The starting design is a 125-residue nanobody that sits against the helices and strands of its target, a response regulator receiver from Pseudodesulfovibrio. All structures and binding outcomes here are computed predictions, and none comes from an experiment.

Target sequence: MKILLVDDEVELVSAMAERLQLRGYDADWTDSGDDALVMARTCSYDLAVLDIRMPKISGLELKRRLFELCPSMKFIFLSGQGSESDFKEGCAGGVCYLIKPIRIEDLVARIEEDATHGGDQ

Starting nanobody: QVQLVESGGGSVQAGGSLRLSCAASGSISRLKQFGWFRQAPGKEREGVAALNSVLGATYYADSVKGRFTVSLDNAKNTVYLQMNSLKPEDTALYYCAAANGVSRVNLLPIIYRYWGQGTQVTVSA

This is the structural model for those sequences.
Amino acid sequence: MKILLVDDEVELVSAMAERLQLRGYDADWTDSGDDALVMARTCSYDLAVLDIRMPKISGLELKRRLFELCPSMKFIFLSGQGSESDFKEGCAGGVCYLIKPIRIEDLVARIEEDATHGGDQ
Amino acid sequence: QVQLVESGGGSVQAGGSLRLSCAASGSISRLKQFGWFRQAPGKEREGVAALNSVLGATYYADSVKGRFTVSLDNAKNTVYLQMNSLKPEDTALYYCAAANGVSRVNLLPIIYRYWGQGTQVTVSA
């Protein structure tokens, strides 16, 4: 499984990627939606972990563009507490949500849950 | 684990050239971006050049544009910094850095997780 993490908070996203790599996951990161689309052009990523609120492009819009490019890609959204309270933790329709701040163990559990459910949508 | 080892530093007169090398070893397949940084005595570490191996792009600080060139030799897993038309202001300890991701702010140290120990460049008037 190859994972792409996208979050405009560089220190956060680079640390999350490193911690996933220490646990044996193949994880890359970027702080830009435009760069994420370039990195994903070969459809080599199975899962994208997207921050919902980013400058210039929301994680929801980035998901739409990534899905058009790579229809088999799965998604986990990261939502900020208090400012995006419409989102609940969980998975529905092949899309999972986590509420910040994120513990690495919770992210790993959500990743493994996606893999177990076969990844349709 | 990633190790970065710089070499090629030294002393040169103004107008001269040097080529720095940064040999990467270990779990290097995860490295997506390389940067060169420098720090002069009493100054903050500043970004000099960056190479994005995923996007195939290079980036330079305004102070070195047209004089410095960053490149990557994939066969040797070695990043180079060719420094031409050197000035006394280029005197600094030069660091190689690497990241497992891609950032638009690629001349900022915060995006780099792996660092070499540095190689000294001294440019005399």

Numbering runs sequentially along each chain, without an antibody scheme. CDR3 supplies most of the interface. Its Val102 pairs backbone to backbone with target Trp29 and Asp31, flanked by hydrogen bonds from Asn100 and Ser103, while its Ile110, Ile111 and Arg113 meet helical residues of the target. In CDR1, Lys32 forms a salt bridge with target Asp28. In CDR2, Val54 and Leu55 rest on target Met39 and Val38.

What does S103A/I110L do to the starting design?

Predicted binding is essentially unchanged, so the start remains the running best. Binder Ala103 still lies against target Trp29 but lacks serine's hydrogen bond to target Asp31, and Leu110 meets target Glu11 as isoleucine does. Binder Arg104 and Val105 gain contacts with Asp31, which may offset the missing bond.

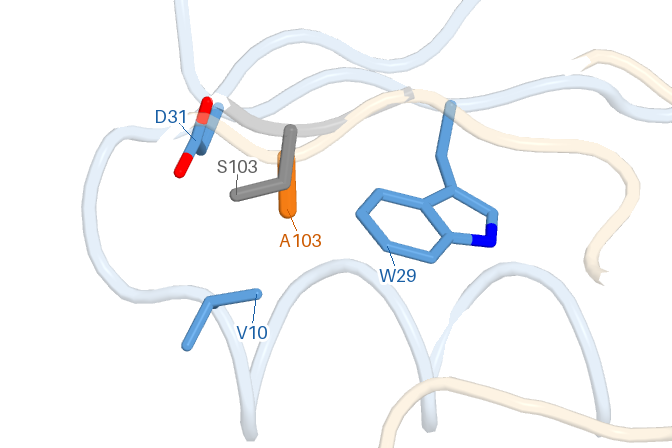
S103A beside target Val10, Trp29 and Asp31, with the old side chain gray, the new one orange and the target's residues blue. Here and below, any dashes link polar atoms that lie close in one sampled model; the text counts only contacts that most of the models share.

How does L31I/L55S fare?

This variant is expected to be a stronger binder and becomes the running best. Binder position 31 has no lasting target contact either way, and Ser55 only grazes target Val38, where leucine rests against it. Binder Asn100 gains a backbone-to-backbone hydrogen bond with target Trp29. The loops may settle more favorably, but the mutated residues' own contacts do not explain the gain.

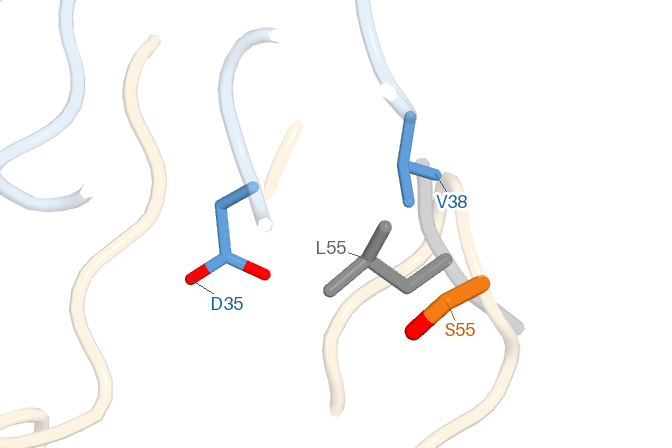
L55S with target Asp35 and Val38.

What happens with V54A/N100E?

Predicted binding is greatly reduced, and the pair is dropped. Binder Glu100 hydrogen-bonds to target Gln21 but loses asparagine's bonds to the backbone of target Ala27 and Trp29. Ala54 gives up valine's faint contacts with target Val38, Met39 and Arg41, and binder Ile110 leaves target Glu11. Disrupted pairing along the target strand is a plausible cause.

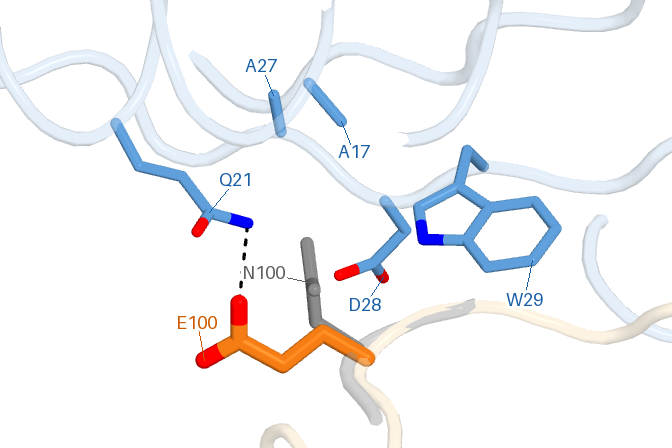
N100E among target Gln21, Ala27, Asp28 and Trp29.

And S103M/I110Q?

The design is predicted to bind far more weakly, leaving the running best in place. Before the change, binder Ser103 touches target Trp29 and bonds to Asp31, while Ile110 lies on target Glu11. Afterward the nanobody cannot be placed reliably, so its contacts are unknown. Methionine may be too long for serine's niche, though the glutamine could also contribute.

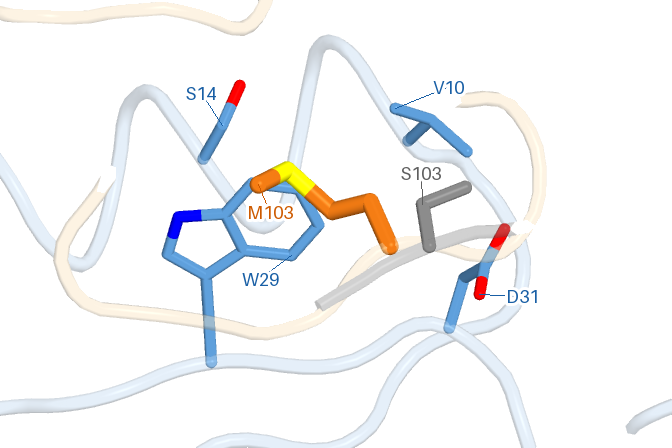
S103M laid onto the earlier design's pose, near target Val10, Ser14, Trp29 and Asp31.

What is the effect of A99V/I110L?

The pair is predicted to boost binding, and both mutations are carried forward. Binder Val99 reaches target Trp29, where alanine makes no consistent contact. Leu110 keeps the contact with target Glu11, and binder Val54 settles onto target Val38. Extra hydrophobic cover for the tryptophan ring is a likely explanation, although A99V is not tested alone.

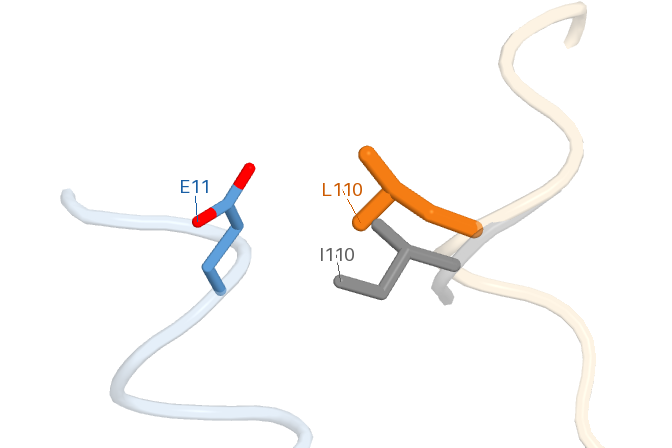
I110L next to target Glu11.

Where does N100K/R104Y lead?

It is predicted to be strongly deleterious and is discarded. In the running best, Asn100 hydrogen-bonds to target Gln21, Ala27 and Trp29, and binder Arg104 forms a salt bridge with target Asp35. The variant has no dependable binding arrangement. Tyrosine cannot supply that bridge's positive charge, and lysine is longer than asparagine, so either mutation could be responsible.

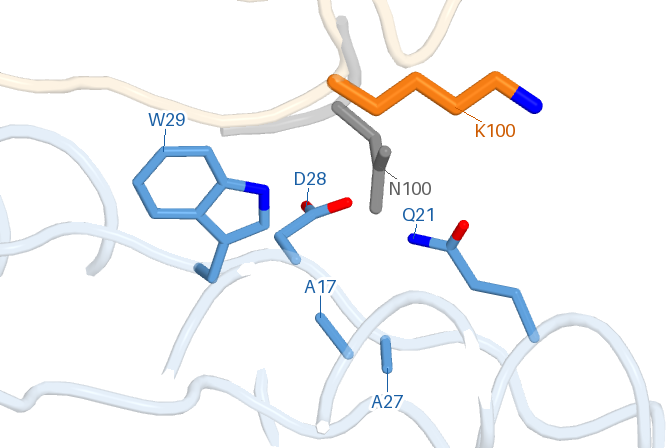
N100K with target Gln21, Ala27, Asp28 and Trp29.

What about R30S/V105R?

Predicted binding is improved, giving a new running best. Binder Ser30 only brushes target Asp28, as arginine does. Binder Val105 has just a glancing contact with target Asp31, whereas Arg105 lies against target Val10; meanwhile, binder Val54 loses its contact with target Val38. Arginine's reach, and perhaps its charge near an acidic surface, may help, but this step does not separate the two mutations.

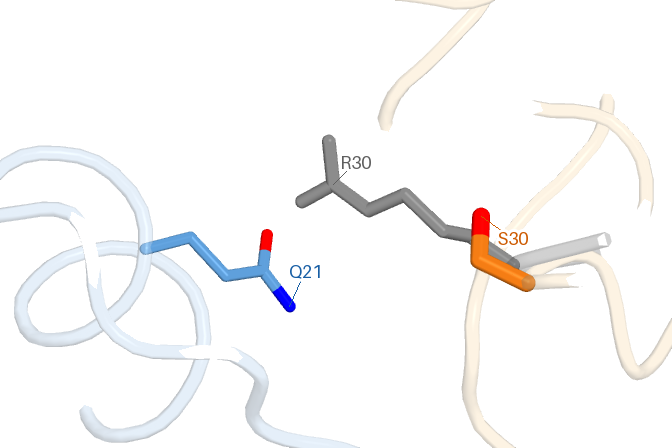
R30S shown with target Gln21.

How does the design respond to S103K/R105Y?

It is expected to be a much weaker binder, and neither mutation is kept. The step replaces binder Ser103, seated at target Trp29 and Asp31, and binder Arg105, on target Val10. No trustworthy pose emerges to show new contacts. Lysine might seem a good partner for Asp31, but like methionine it may simply be too large here.

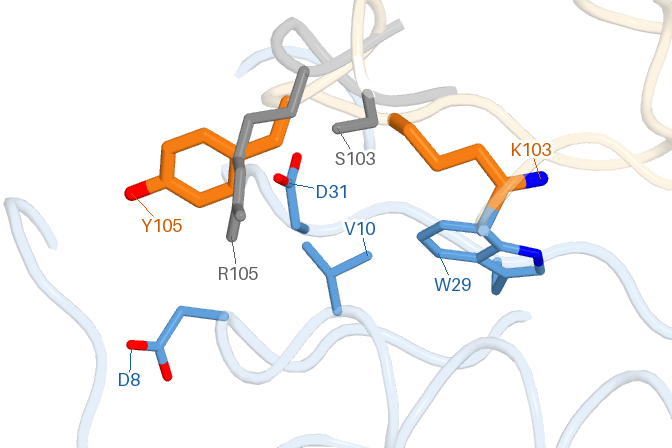
S103K/R105Y near target Asp8, Val10, Trp29 and Asp31.

What comes of S103R/I111M?

These mutations are predicted to diminish binding sharply, so the running best stands. Binder Ser103 and Ile111 both lean on target Trp29, and with both replaced the nanobody's position is uncertain. Three long side chains at position 103 now share this result. That suggests a size limit, although each comes with a second mutation.

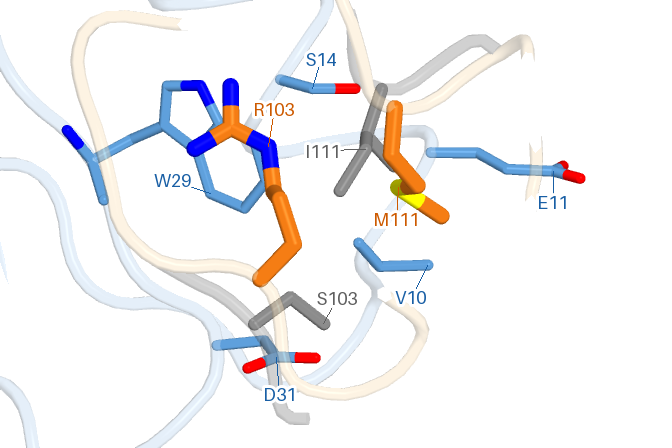
S103R/I111M laid onto the earlier design's pose, with target Val10, Glu11, Ser14, Trp29 and Asp31.

What does S53A/N100S bring?

The pair is predicted to be neutral and is not adopted. Binder Ser100 reproduces asparagine's hydrogen bonds to target Gln21 and to the backbone of Ala27 and Trp29, suggesting that another small polar residue can fill this role. Binder position 53 has no stable target contact in either form. Binder Val102 loses its backbone bond with target Asp31 at no evident net cost.

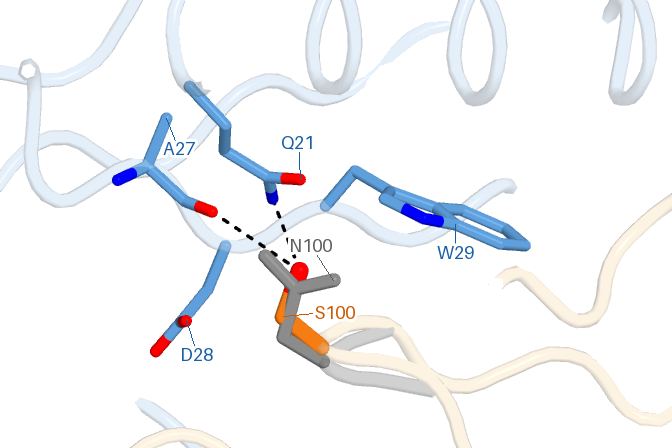
N100S facing target Gln21, Ala27, Asp28 and Trp29.

How does K32H/N100K compare?

This variant is predicted to bind more weakly and is set aside. Binder His32 rests on target Asp28 and Met39, avoiding lysine's like-charge approach to target Lys2 but giving up the salt bridge with Asp28. Binder Lys100 retains the backbone pairing with target Trp29 while losing the bonds to Gln21 and Ala27. The lost polar contacts probably outweigh the new packing.

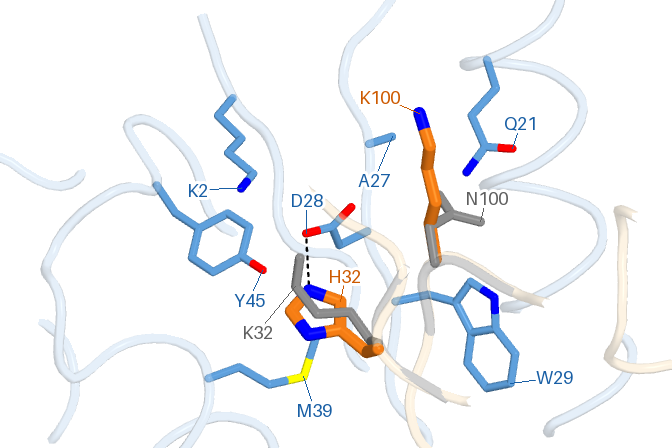
K32H/N100K with target Lys2, Gln21, Ala27, Asp28, Trp29 and Met39.

What follows from I28V/N100S?

Predicted binding stays about level, and the running best is retained. Neither isoleucine nor valine at binder position 28 holds a contact with the target. Binder Ser100 again makes asparagine's bonds to target Gln21, Ala27 and Trp29, which fits the lack of change.

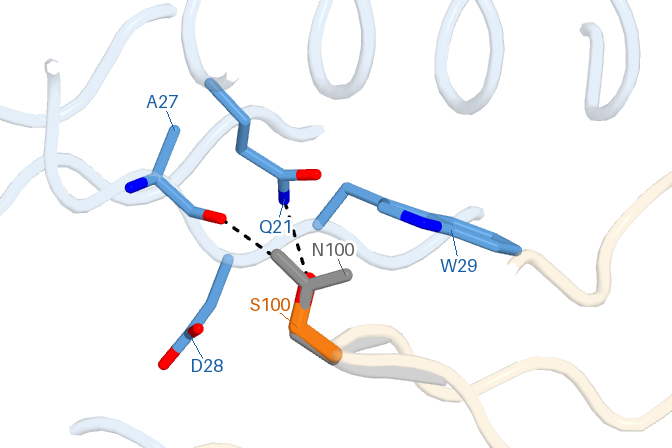
N100S beside target Gln21, Ala27, Asp28 and Trp29.

And if the step is N100S/N106P?

The design is expected to bind about as well, and the mutations are not carried forward. Binder Ser100 preserves the same bonds, and position 106 makes no regular target contact before or after. Elsewhere, binder Arg104 gains contacts with target Asp31 and Ser32, while binder Arg105 leaves target Val10. Binder Arg113 trades a hydrogen bond to target Gln21 for a salt bridge with Glu18. These exchanges may roughly cancel.

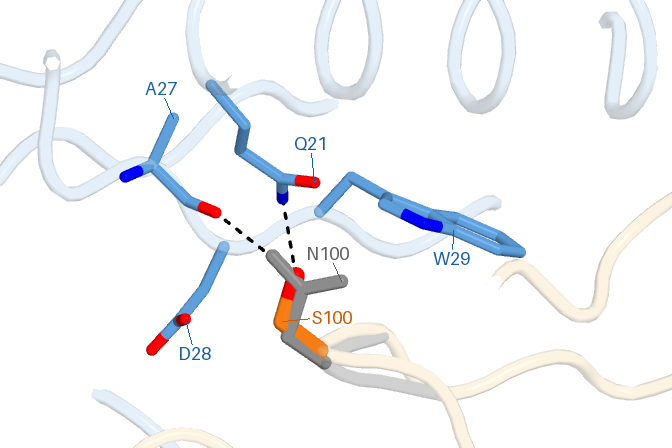
Target Gln21, Ala27, Asp28 and Trp29 around the N100S mutation.

How does F34Y/N100S turn out?

It too is predicted to be neutral, so the running best stays. Binder position 34 does not engage the target steadily with either ring. The nanobody's pose shifts, yet Ser100 keeps asparagine's bonds to target Gln21, Ala27 and Trp29, so this attachment appears to tolerate some movement.

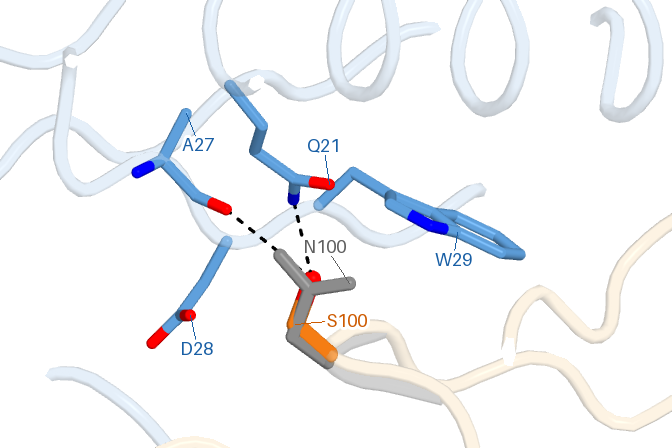
A close view of N100S with target Gln21, Ala27, Asp28 and Trp29.

What does K32R/N100D do?

Predicted binding is sharply reduced, and the pair is rejected. Binder Arg32 keeps both the salt bridge with target Asp28 and the closeness to target Lys2. Binder Asp100 hydrogen-bonds to target Gln21 and Trp29, but loses the Ala27 bond and the backbone pairing with Trp29. New contacts from binder Arg105 to target Asp8 and Asp31, and from Ile111 to target Val10, do not compensate. A charged aspartate side chain cannot donate a hydrogen bond and may be repelled by target Asp28, an inference that also fits glutamate at this position.

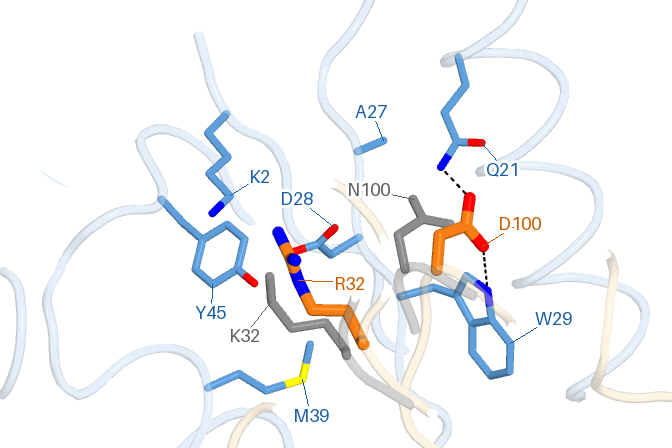
K32R/N100D among target Lys2, Gln21, Ala27, Asp28 and Trp29.

Which design is best overall?

It carries R30S/L31I/L55S/A99V/V105R/I110L. It is predicted to bind far more tightly than the start, and its interface is modelled with confidence.

Final nanobody: QVQLVESGGGSVQAGGSLRLSCAASGSISSIKQFGWFRQAPGKEREGVAALNSVSGATYYADSVKGRFTVSLDNAKNTVYLQMNSLKPEDTALYYCAAVNGVSRRNLLPLIYRYWGQGTQVTVSA

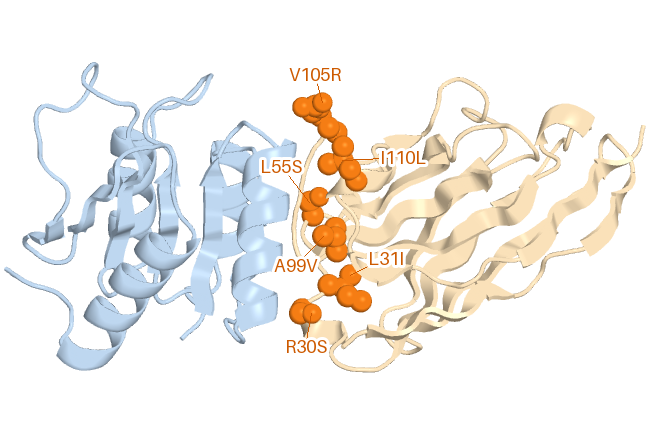
The whole final complex, with the target pale blue, the binder pale orange and the side chains that differ from the start as orange spheres.

What does this target want from a binder?

The predictions favor a CDR3 that pairs its backbone with the target from Trp29 to Asp31, through binder positions 100 and 102, with Val102 also resting on target Asp35 and Met39. They favor surrounding target Trp29 with binder Val99, Ile111 and a small residue at 103, where serine serves and alanine appears tolerated. Binder position 100 suits a small, neutral hydrogen-bonding side chain, asparagine or serine.

Around this core, the favored design sets Lys32 against target Asp28, Arg105 on target Val10, Leu110 on target Glu11 and Arg113 at target Gln21. The predictions argue against either charge at binder position 100 and against long side chains at 103. Because every step changes two residues, these recurring patterns are firmer guides than the apparent effect of any single mutation.